# Editing an antibody Fv against a HigA family antidote protein

The target is an addiction module antidote protein of the HigA family, from Alphaproteobacteria.

Target sequence: MAIQLHSTFAVHPGAWLRDELVTPKDLSVTALAEALGVTRQAASNLLNGKAGVSAEMAIRFEKLFGVSADTLMRMQARHDLSKARAHEQDITVRPLAAA

Starting Fv, numbered sequentially along each chain: VH: EVQLQESGPSLVKPSQTLSLTCSVTGDSTKILMWSWIRKFPGNKLEYMGYILFDGRTNYHPSLKSRISITRDTSKNQHYLQLSSVTTEDTATYYCANGMLSYWGEGTLVTVSA VL: DIVLTQSPATLSVTPGDSVSLSCRASQSVENYLHWYQQKSHESPRLLIKYASTRASGIPSRFSGSGSGTDFTLSINSVETEDFGMYFCQQDLSSPFTFGGGTKLEIK

Backbone model:
């Protein structure tokens, strides 16, 4: 079975959280930070894609919104891998099976 | 669709407590934050404060000693109390959701002897 | 407190004109700047959220731009129903604050 990369691999997990959870629930970033128990700057950096989703932050979102922390961590890993693959040719490694 | 409506007295005497009710109707299940805003004569808007779904509040510092925002989730109502009012508290009072995308119709409260 | 300064205070135009309204913040509000319209005897109406995103049901002639401290609301080809007050508002830092407003009036 062929697996195709979807545009969701390029989506910042923080932007997804903003658009799918925070904005529909009508929370300001200040109120979100208060509800999550984090600093306003941490919440803003996440939602604007300046910071990734940490495991602790993923658990905070799970407790607040019911979204799976495991799903959030997988989204973060997919995003990170997608970015690395964009410059994959700069990552030089000789395959082991060269013999 | 969410509708908000303010209710309460239109005239309050100085030194008394202004009490307003915001009644919410329609589908409000997605709304986690509720705001009170007032507009003074001369078109100046002031964000007074908010209450969150879990009861936490945040108040404008100039009002902190006089303001109380509370809620009754069983009635879908939020309340504003502003104590020790003066004529400078004369304004149109609005309730709104957290992103201020739903507003009540507003109620004019005049503070006068 | 973050002060939002709107200019001009009044803007007199003829229907069909295109206009730009300015909002300047005393410190960065990032993209947490929102625009509202308020017509006489009505409640405020959200036009633009997060500096540049039109709210649901807002005509495409309204657009917003800017980030940080300098923001602009643009109305392309003003219609007669657009006359009224326009306010910017920030919700990055408590206390949340509004600008002083710009009155858009018929020339």

All structures and binding outcomes here are predictions from a modelled interface, not measurements.

## Step 1: VL Leu92Tyr

With VL Leu92Tyr in CDR-L3, predicted affinity increases. Leucine packs against target Arg40 and hydrogen-bonds through its backbone to Thr30. Tyrosine keeps both interactions, adds a backbone bond to Arg40 and hydrogen-bonds to Gln41. VL Glu30 also reaches Gln41, while VH Leu52 loses its packing against target Glu34. A ring tipped with a hydroxyl seems to suit this polar helical surface, and the variant becomes the current lead.

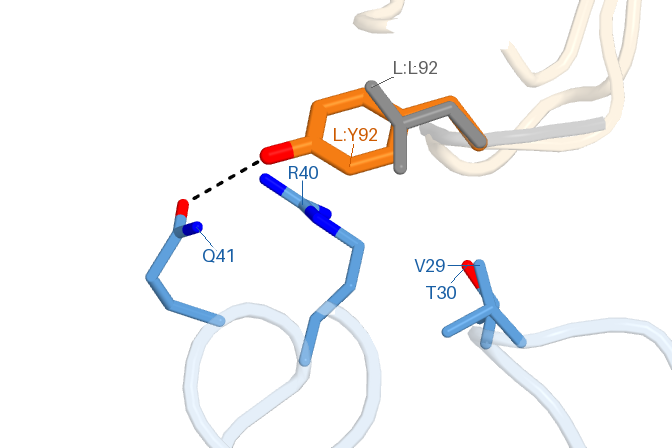
VL Leu92Tyr beside target Val29, Thr30, Arg40 and Gln41, with the old side chain gray, the new one orange and target residues blue. Throughout, dashed lines are the polar contacts of just the one model drawn; the text goes by what most predictions agree on, which may be fewer bonds.

## Step 2: VH Lys30Asn and Ile31Ser

The CDR-H1 edits VH Lys30Asn and Ile31Ser score above the current lead. Asparagine packs against target Lys25 as lysine did, but without a like charge. Where isoleucine only grazed target Pro24, Lys25 and Asp26, serine sits against Asp26 and hydrogen-bonds to it. Either change could help, and both are carried forward.

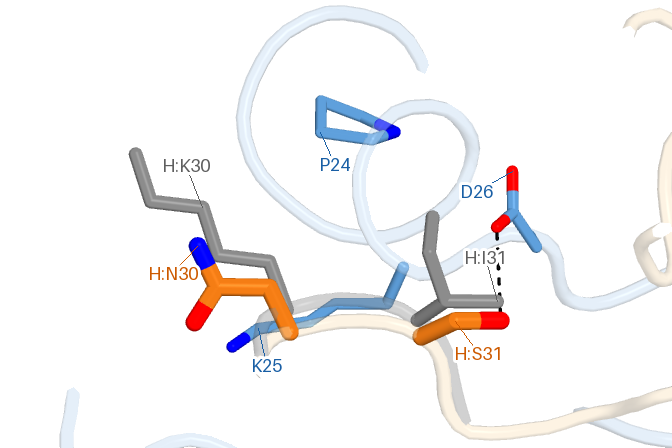
VH Ile31Ser and Lys30Asn near target Pro24, Lys25 and Asp26.

## Step 3: VH Leu52Tyr and Gly98Arg

Combining VH Leu52Tyr in CDR-H2 with Gly98Arg in CDR-H3 is computed to be strongly unfavorable. Leu52 lay at the margin of target Leu27, Ala31 and Glu34, and Gly98 just brushed Asp26. Both replacements add bulk, so crowding is possible, but the variant cannot be placed reliably enough to tell. Neither edit is kept.

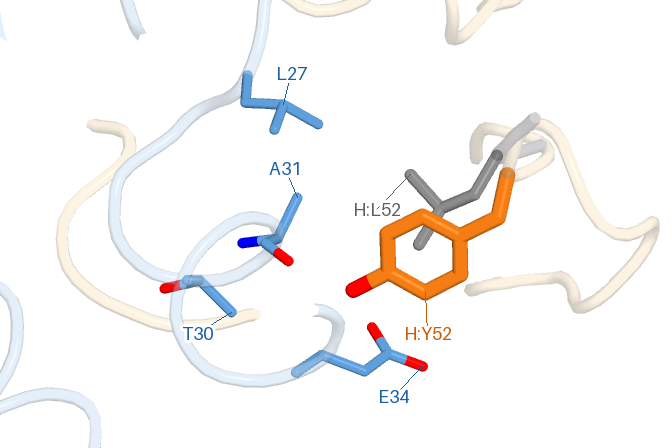
VH Leu52Tyr laid onto the earlier design's pose, with target Leu27, Thr30, Ala31 and Glu34.

## Step 4: VH Gly98Met and VL Tyr92Lys

After VH Gly98Met and VL Tyr92Lys, predicted affinity decreases sharply. No dependable binding geometry emerges. Lysine would replace the ring lying against target Arg40 with a like charge, and methionine may not fit where glycine approached Asp26. Both explanations are tentative, and the current lead stands.

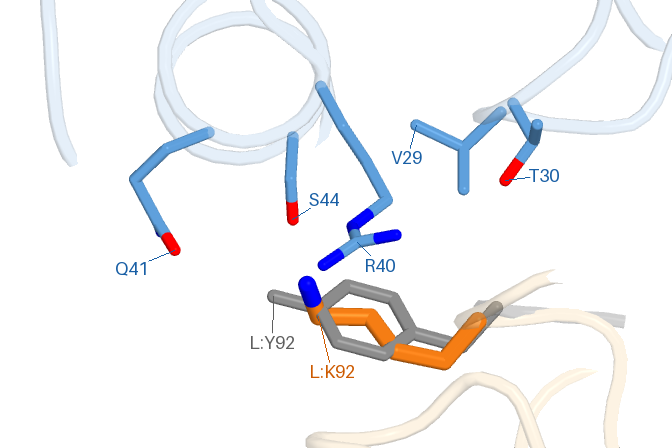
VL Tyr92Lys laid onto the earlier design's pose, with target Val29, Thr30, Arg40, Gln41 and Ser44.

## Step 5: VH Tyr50Thr and VL Phe96Tyr

VH Tyr50Thr in CDR-H2 and VL Phe96Tyr in CDR-L3 together score about level with the current lead. The shorter threonine gives up packing on target Ala31 and a hydrogen bond to Glu34. VL Tyr96 gains a hydrogen bond to target Ser28 but no longer packs on Thr30.

Nearby, VH Met33 loses target Leu27 and Ala31, while VH Leu52 picks up Ala31 and VH Phe53 picks up Ala35. Gains and losses may cancel, and the pair is not adopted.

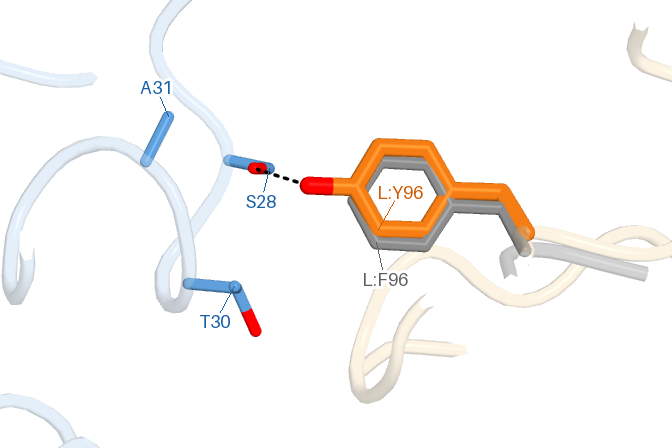
VL Phe96Tyr near target Ser28, Thr30 and Ala31.

## Step 6: VH Met99Leu and VL Tyr50Phe

The modelled interface improves with VH Met99Leu in CDR-H3 and VL Tyr50Phe in CDR-L2. Methionine packed only on target Asp26, whereas branched leucine covers Thr23, Asp26, Leu27 and Ser28. Phenylalanine, lacking the hydroxyl, loses tyrosine's hydrogen bond to target Thr23, along with its packing on Arg18. Leucine's broader fit is a plausible source of the gain, though it is not tested alone. Both edits enter the current lead.

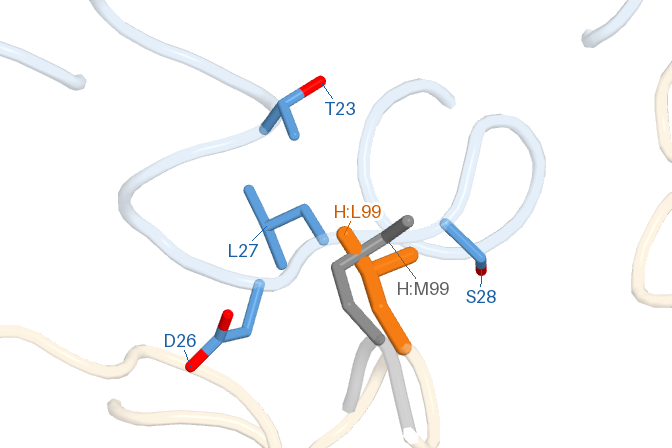
VH Met99Leu with target Thr23, Asp26, Leu27 and Ser28.

## Step 7: VH Tyr50His and Arg56Lys

A variant with VH Tyr50His and Arg56Lys, both in CDR-H2, is expected to be a weaker binder. Histidine fails to hold tyrosine's contacts with target Ala31 and Glu34. Lysine forms a salt bridge with Glu34, replacing arginine's packing and its bond to that residue's backbone.

VH Leu52 gains target Ala31, but VH Met33 loses it and VL Phe96 loses Thr30. The salt bridge apparently cannot make up for the looser fit, so both edits are dropped.

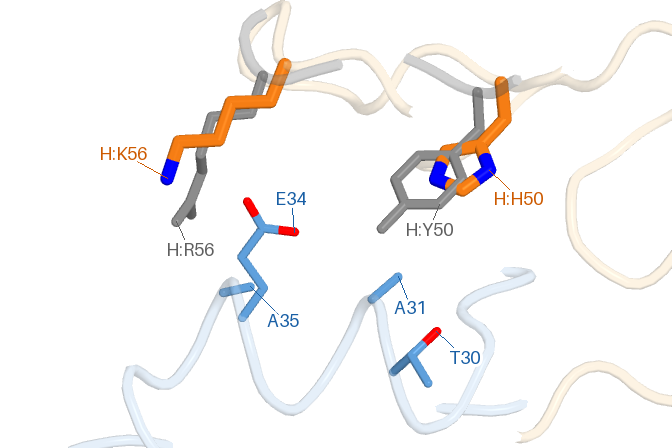
VH Arg56Lys and Tyr50His facing target Thr30, Ala31, Glu34 and Ala35.

## Step 8: VH Asn30Gln and VL Asp91Leu

Pairing VH Asn30Gln with VL Asp91Leu in CDR-L3 scores below the current lead. Asparagine by now only skims target Lys25, and glutamine does the same. Aspartate packed against target Ser28, while leucine makes only glancing contact with Ser28, Val29 and Thr30. A nonpolar group may be a poor match beside these hydroxyls. The pair is discarded.

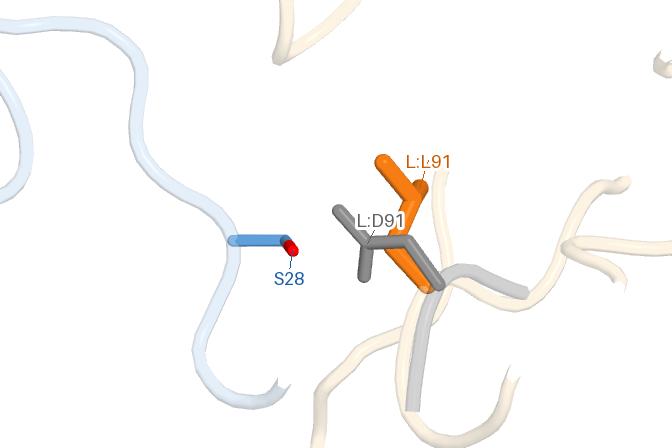
VL Asp91Leu next to target Ser28.

## Step 9: VH Ser31Glu and VL Tyr32Trp

With VH Ser31Glu and the CDR-L1 edit VL Tyr32Trp, the modelled interface deteriorates markedly. Glutamate replaces serine's hydrogen bond to target Asp26 with a nearby like charge. Tryptophan keeps tyrosine's contacts with target Val29 and Ser44 and reaches Leu47, but loses the bond to Asn48.

Elsewhere, VH Asn30 bonds to target Lys25, VL Phe50 packs on Thr23, and VH Leu99 gains a backbone bond to Asp26 while losing Ser28. Repulsion and the lost hydrogen bonds probably outweigh the additions. The current lead is retained.

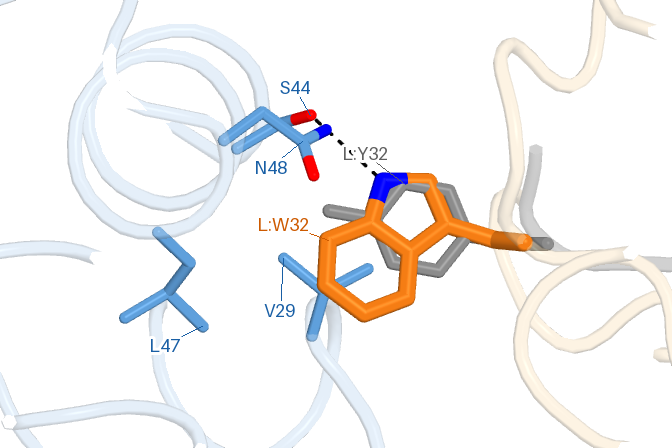
VL Tyr32Trp with target Val29, Ser44, Leu47 and Asn48.

## Step 10: VH Asn30Gln

On its own, VH Asn30Gln leaves predicted affinity essentially unchanged. Both amides make only marginal contact with target Lys25, so the extra length appears to matter little. This points to VL Asp91Leu as the likely cost in step 8. Asn30 stays.

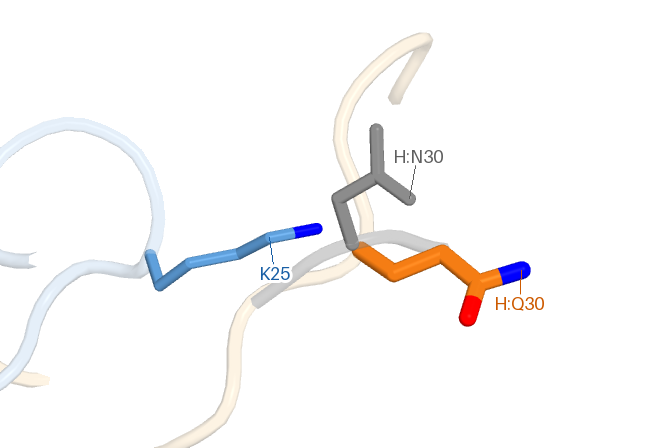
VH Asn30Gln beside target Lys25.

## Step 11: VL Asp91Leu and Tyr92Ile

Making VL Asp91Leu and Tyr92Ile together is computed to be unfavorable. Leucine again loosens the contact with target Ser28. Isoleucine still packs on target Arg40 and keeps the backbone bond to Thr30, but the bonds to Arg40 and Gln41 disappear, as does VL Glu30's bond to Gln41. This undoes the polar contacts gained in step 1, although either edit could contribute to the decline. Neither is carried forward.

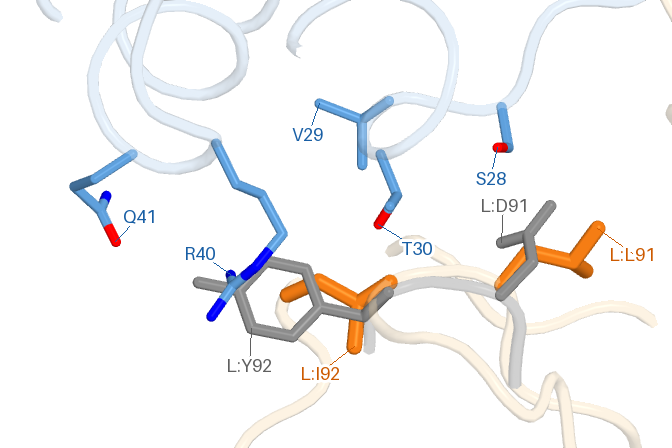
VL Tyr92Ile and Asp91Leu with target Ser28, Val29, Thr30, Arg40 and Gln41.

## Step 12: VH Asn30Lys and Ser31Ile

Predicted affinity decreases when VH Asn30Lys and Ser31Ile restore the starting residues. Lysine lies loosely by target Pro24 and Lys25. Isoleucine cannot replace serine's hydrogen bond to Asp26 and makes no lasting target contact, and VH Leu52's new packing on Ala31 seems insufficient to compensate. The result agrees with step 2, and Asn30 and Ser31 remain.

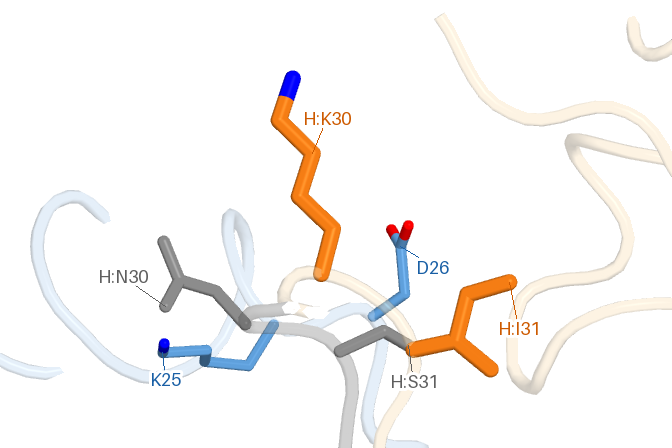
VH Ser31Ile and Asn30Lys near target Lys25 and Asp26.

## Step 13: VH Met33Ile

The single CDR-H1 edit VH Met33Ile scores below the current lead. Methionine spans target Leu27, Ser28 and Ala31, whereas isoleucine packs on Asp26 and Leu27. VH Leu99 also loses Ser28, though VH Leu52 gains target Glu34. A long, flexible chain seems better able to reach from the target's loop to the following helix, and Met33 is kept.

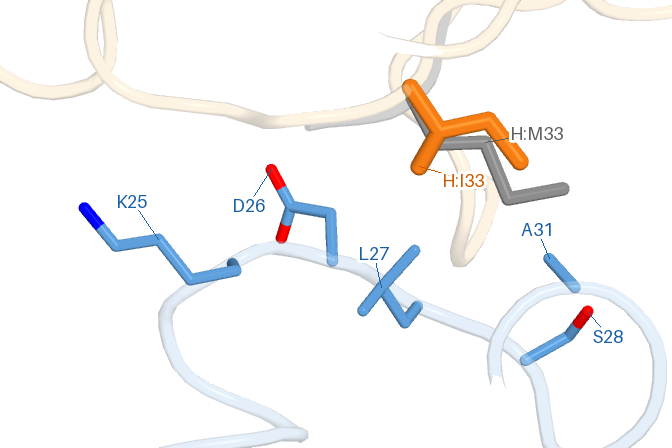
VH Met33Ile with target Lys25, Asp26, Leu27, Ser28 and Ala31.

## Step 14: VH Asn30Asp and Leu52Glu

With VH Asn30Asp and Leu52Glu, the design is expected to be a much weaker binder. Both original residues touched the target only lightly, and the variant's placement is too uncertain to assign contacts. Aspartate might complement target Lys25, but glutamate would bring a negative charge toward Glu34 and nonpolar Leu27 and Ala31. That mismatch is a possible cause, and the pair is set aside.

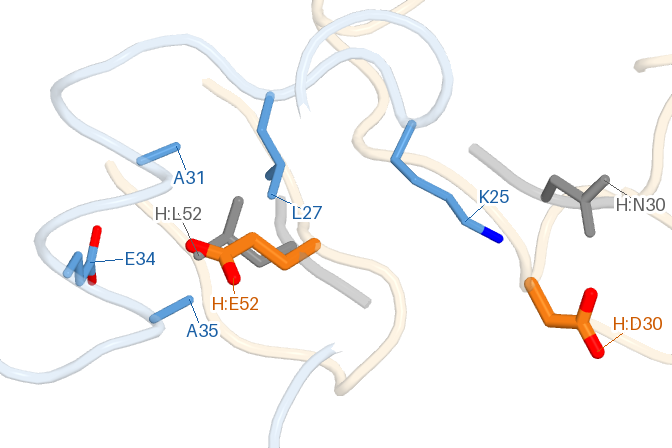
VH Leu52Glu and Asn30Asp laid onto the earlier design's pose, with target Lys25, Leu27, Ala31, Glu34 and Ala35.

## Step 15: VH Asn30Leu and Gly98Ser

VH Asn30Leu with Gly98Ser scores far below the current lead. Leucine stays peripheral, near target Pro24 and Lys25. Serine adds a hydrogen bond to the backbone of target Asp26, yet VH Ser31 and Asn97 stop packing on Asp26, and VH Met33 loses Ser28. Even a small side chain at position 98 may disturb this fit, consistent with steps 3 and 4, though Gly98 is never edited alone. The current lead is unchanged.

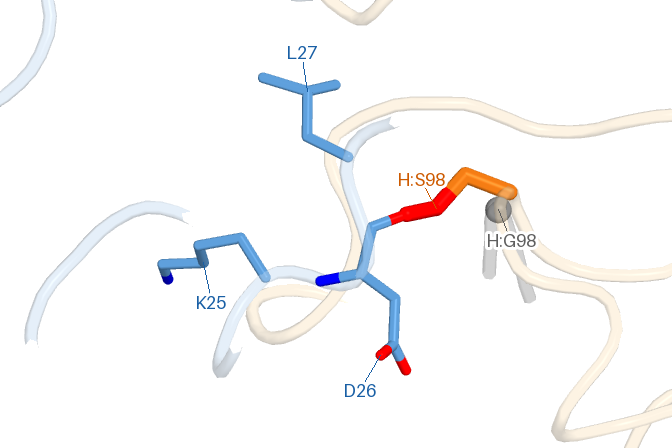
VH Gly98Ser near target Lys25, Asp26 and Leu27.

## Step 16: VH Arg56Asp and VL Asp91Glu

The modelled interface deteriorates severely with VH Arg56Asp and VL Asp91Glu. The variant has no trustworthy docking position. Aspartate would reverse the charge facing target Glu34 and remove arginine's contacts there, while the longer glutamate might crowd target Ser28. Their effects cannot be separated, and neither edit is retained.

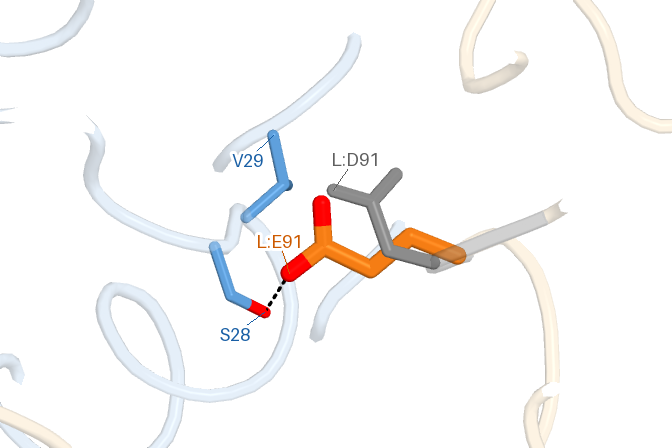
VL Asp91Glu beside target Ser28 and Val29.

## The final design

The best design comes from step 6 and carries VH Lys30Asn, Ile31Ser and Met99Leu with VL Tyr50Phe and Leu92Tyr. It scores far above the starting Fv, and its interface is predicted with confidence.

Final sequence: VH: EVQLQESGPSLVKPSQTLSLTCSVTGDSTNSLMWSWIRKFPGNKLEYMGYILFDGRTNYHPSLKSRISITRDTSKNQHYLQLSSVTTEDTATYYCANGLLSYWGEGTLVTVSA VL: DIVLTQSPATLSVTPGDSVSLSCRASQSVENYLHWYQQKSHESPRLLIKFASTRASGIPSRFSGSGSGTDFTLSINSVETEDFGMYFCQQDYSSPFTFGGGTKLEIK

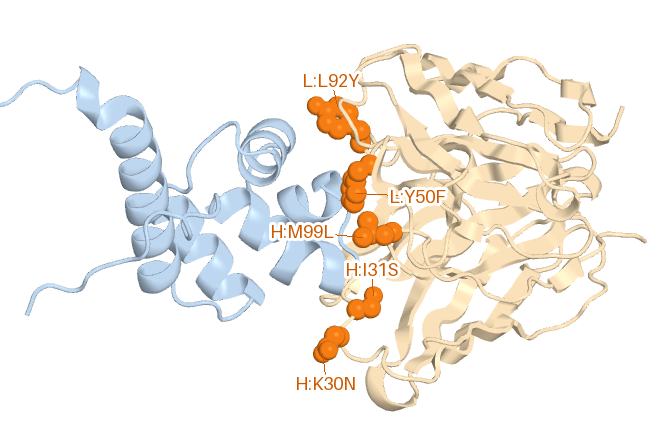
The final complex, with the target pale blue, the binder pale orange and side chains that differ from the start as orange spheres.

## What this target wants from a binder

The predictions favor a close fit around target Lys25 and the Asp26 to Ser28 loop. That means a small hydrogen-bond donor at VH 31, flexible methionine at VH 33, leucine at VH 99 and glycine at VH 98. VH Leu32 pairs with the backbone of Lys25, VH Asn97 bonds to Asp26, and VL Asp91 and Phe96 rest against Ser28. Either amide serves at VH 30.

On the target's helices, the models favor aromatic residues that also hydrogen-bond: VL Tyr92 at Arg40 and Gln41, and VL Tyr32 at Ser44 and Asn48, supported by polar VL Glu30, Asn31 and Ser93. VH Arg56 and Tyr50 engage target Glu34, although that tyrosine can be traded away in one pairing, and VH Phe53 covers Leu64.

The predictions argue against acidic side chains facing target Asp26 or Glu34, lysine facing Arg40, leucine at VL 91 and any side chain at VH 98, though all these warnings rest on paired edits. They also show that a new hydrogen bond or salt bridge can accompany a poorer computed interface when the surrounding packing is lost.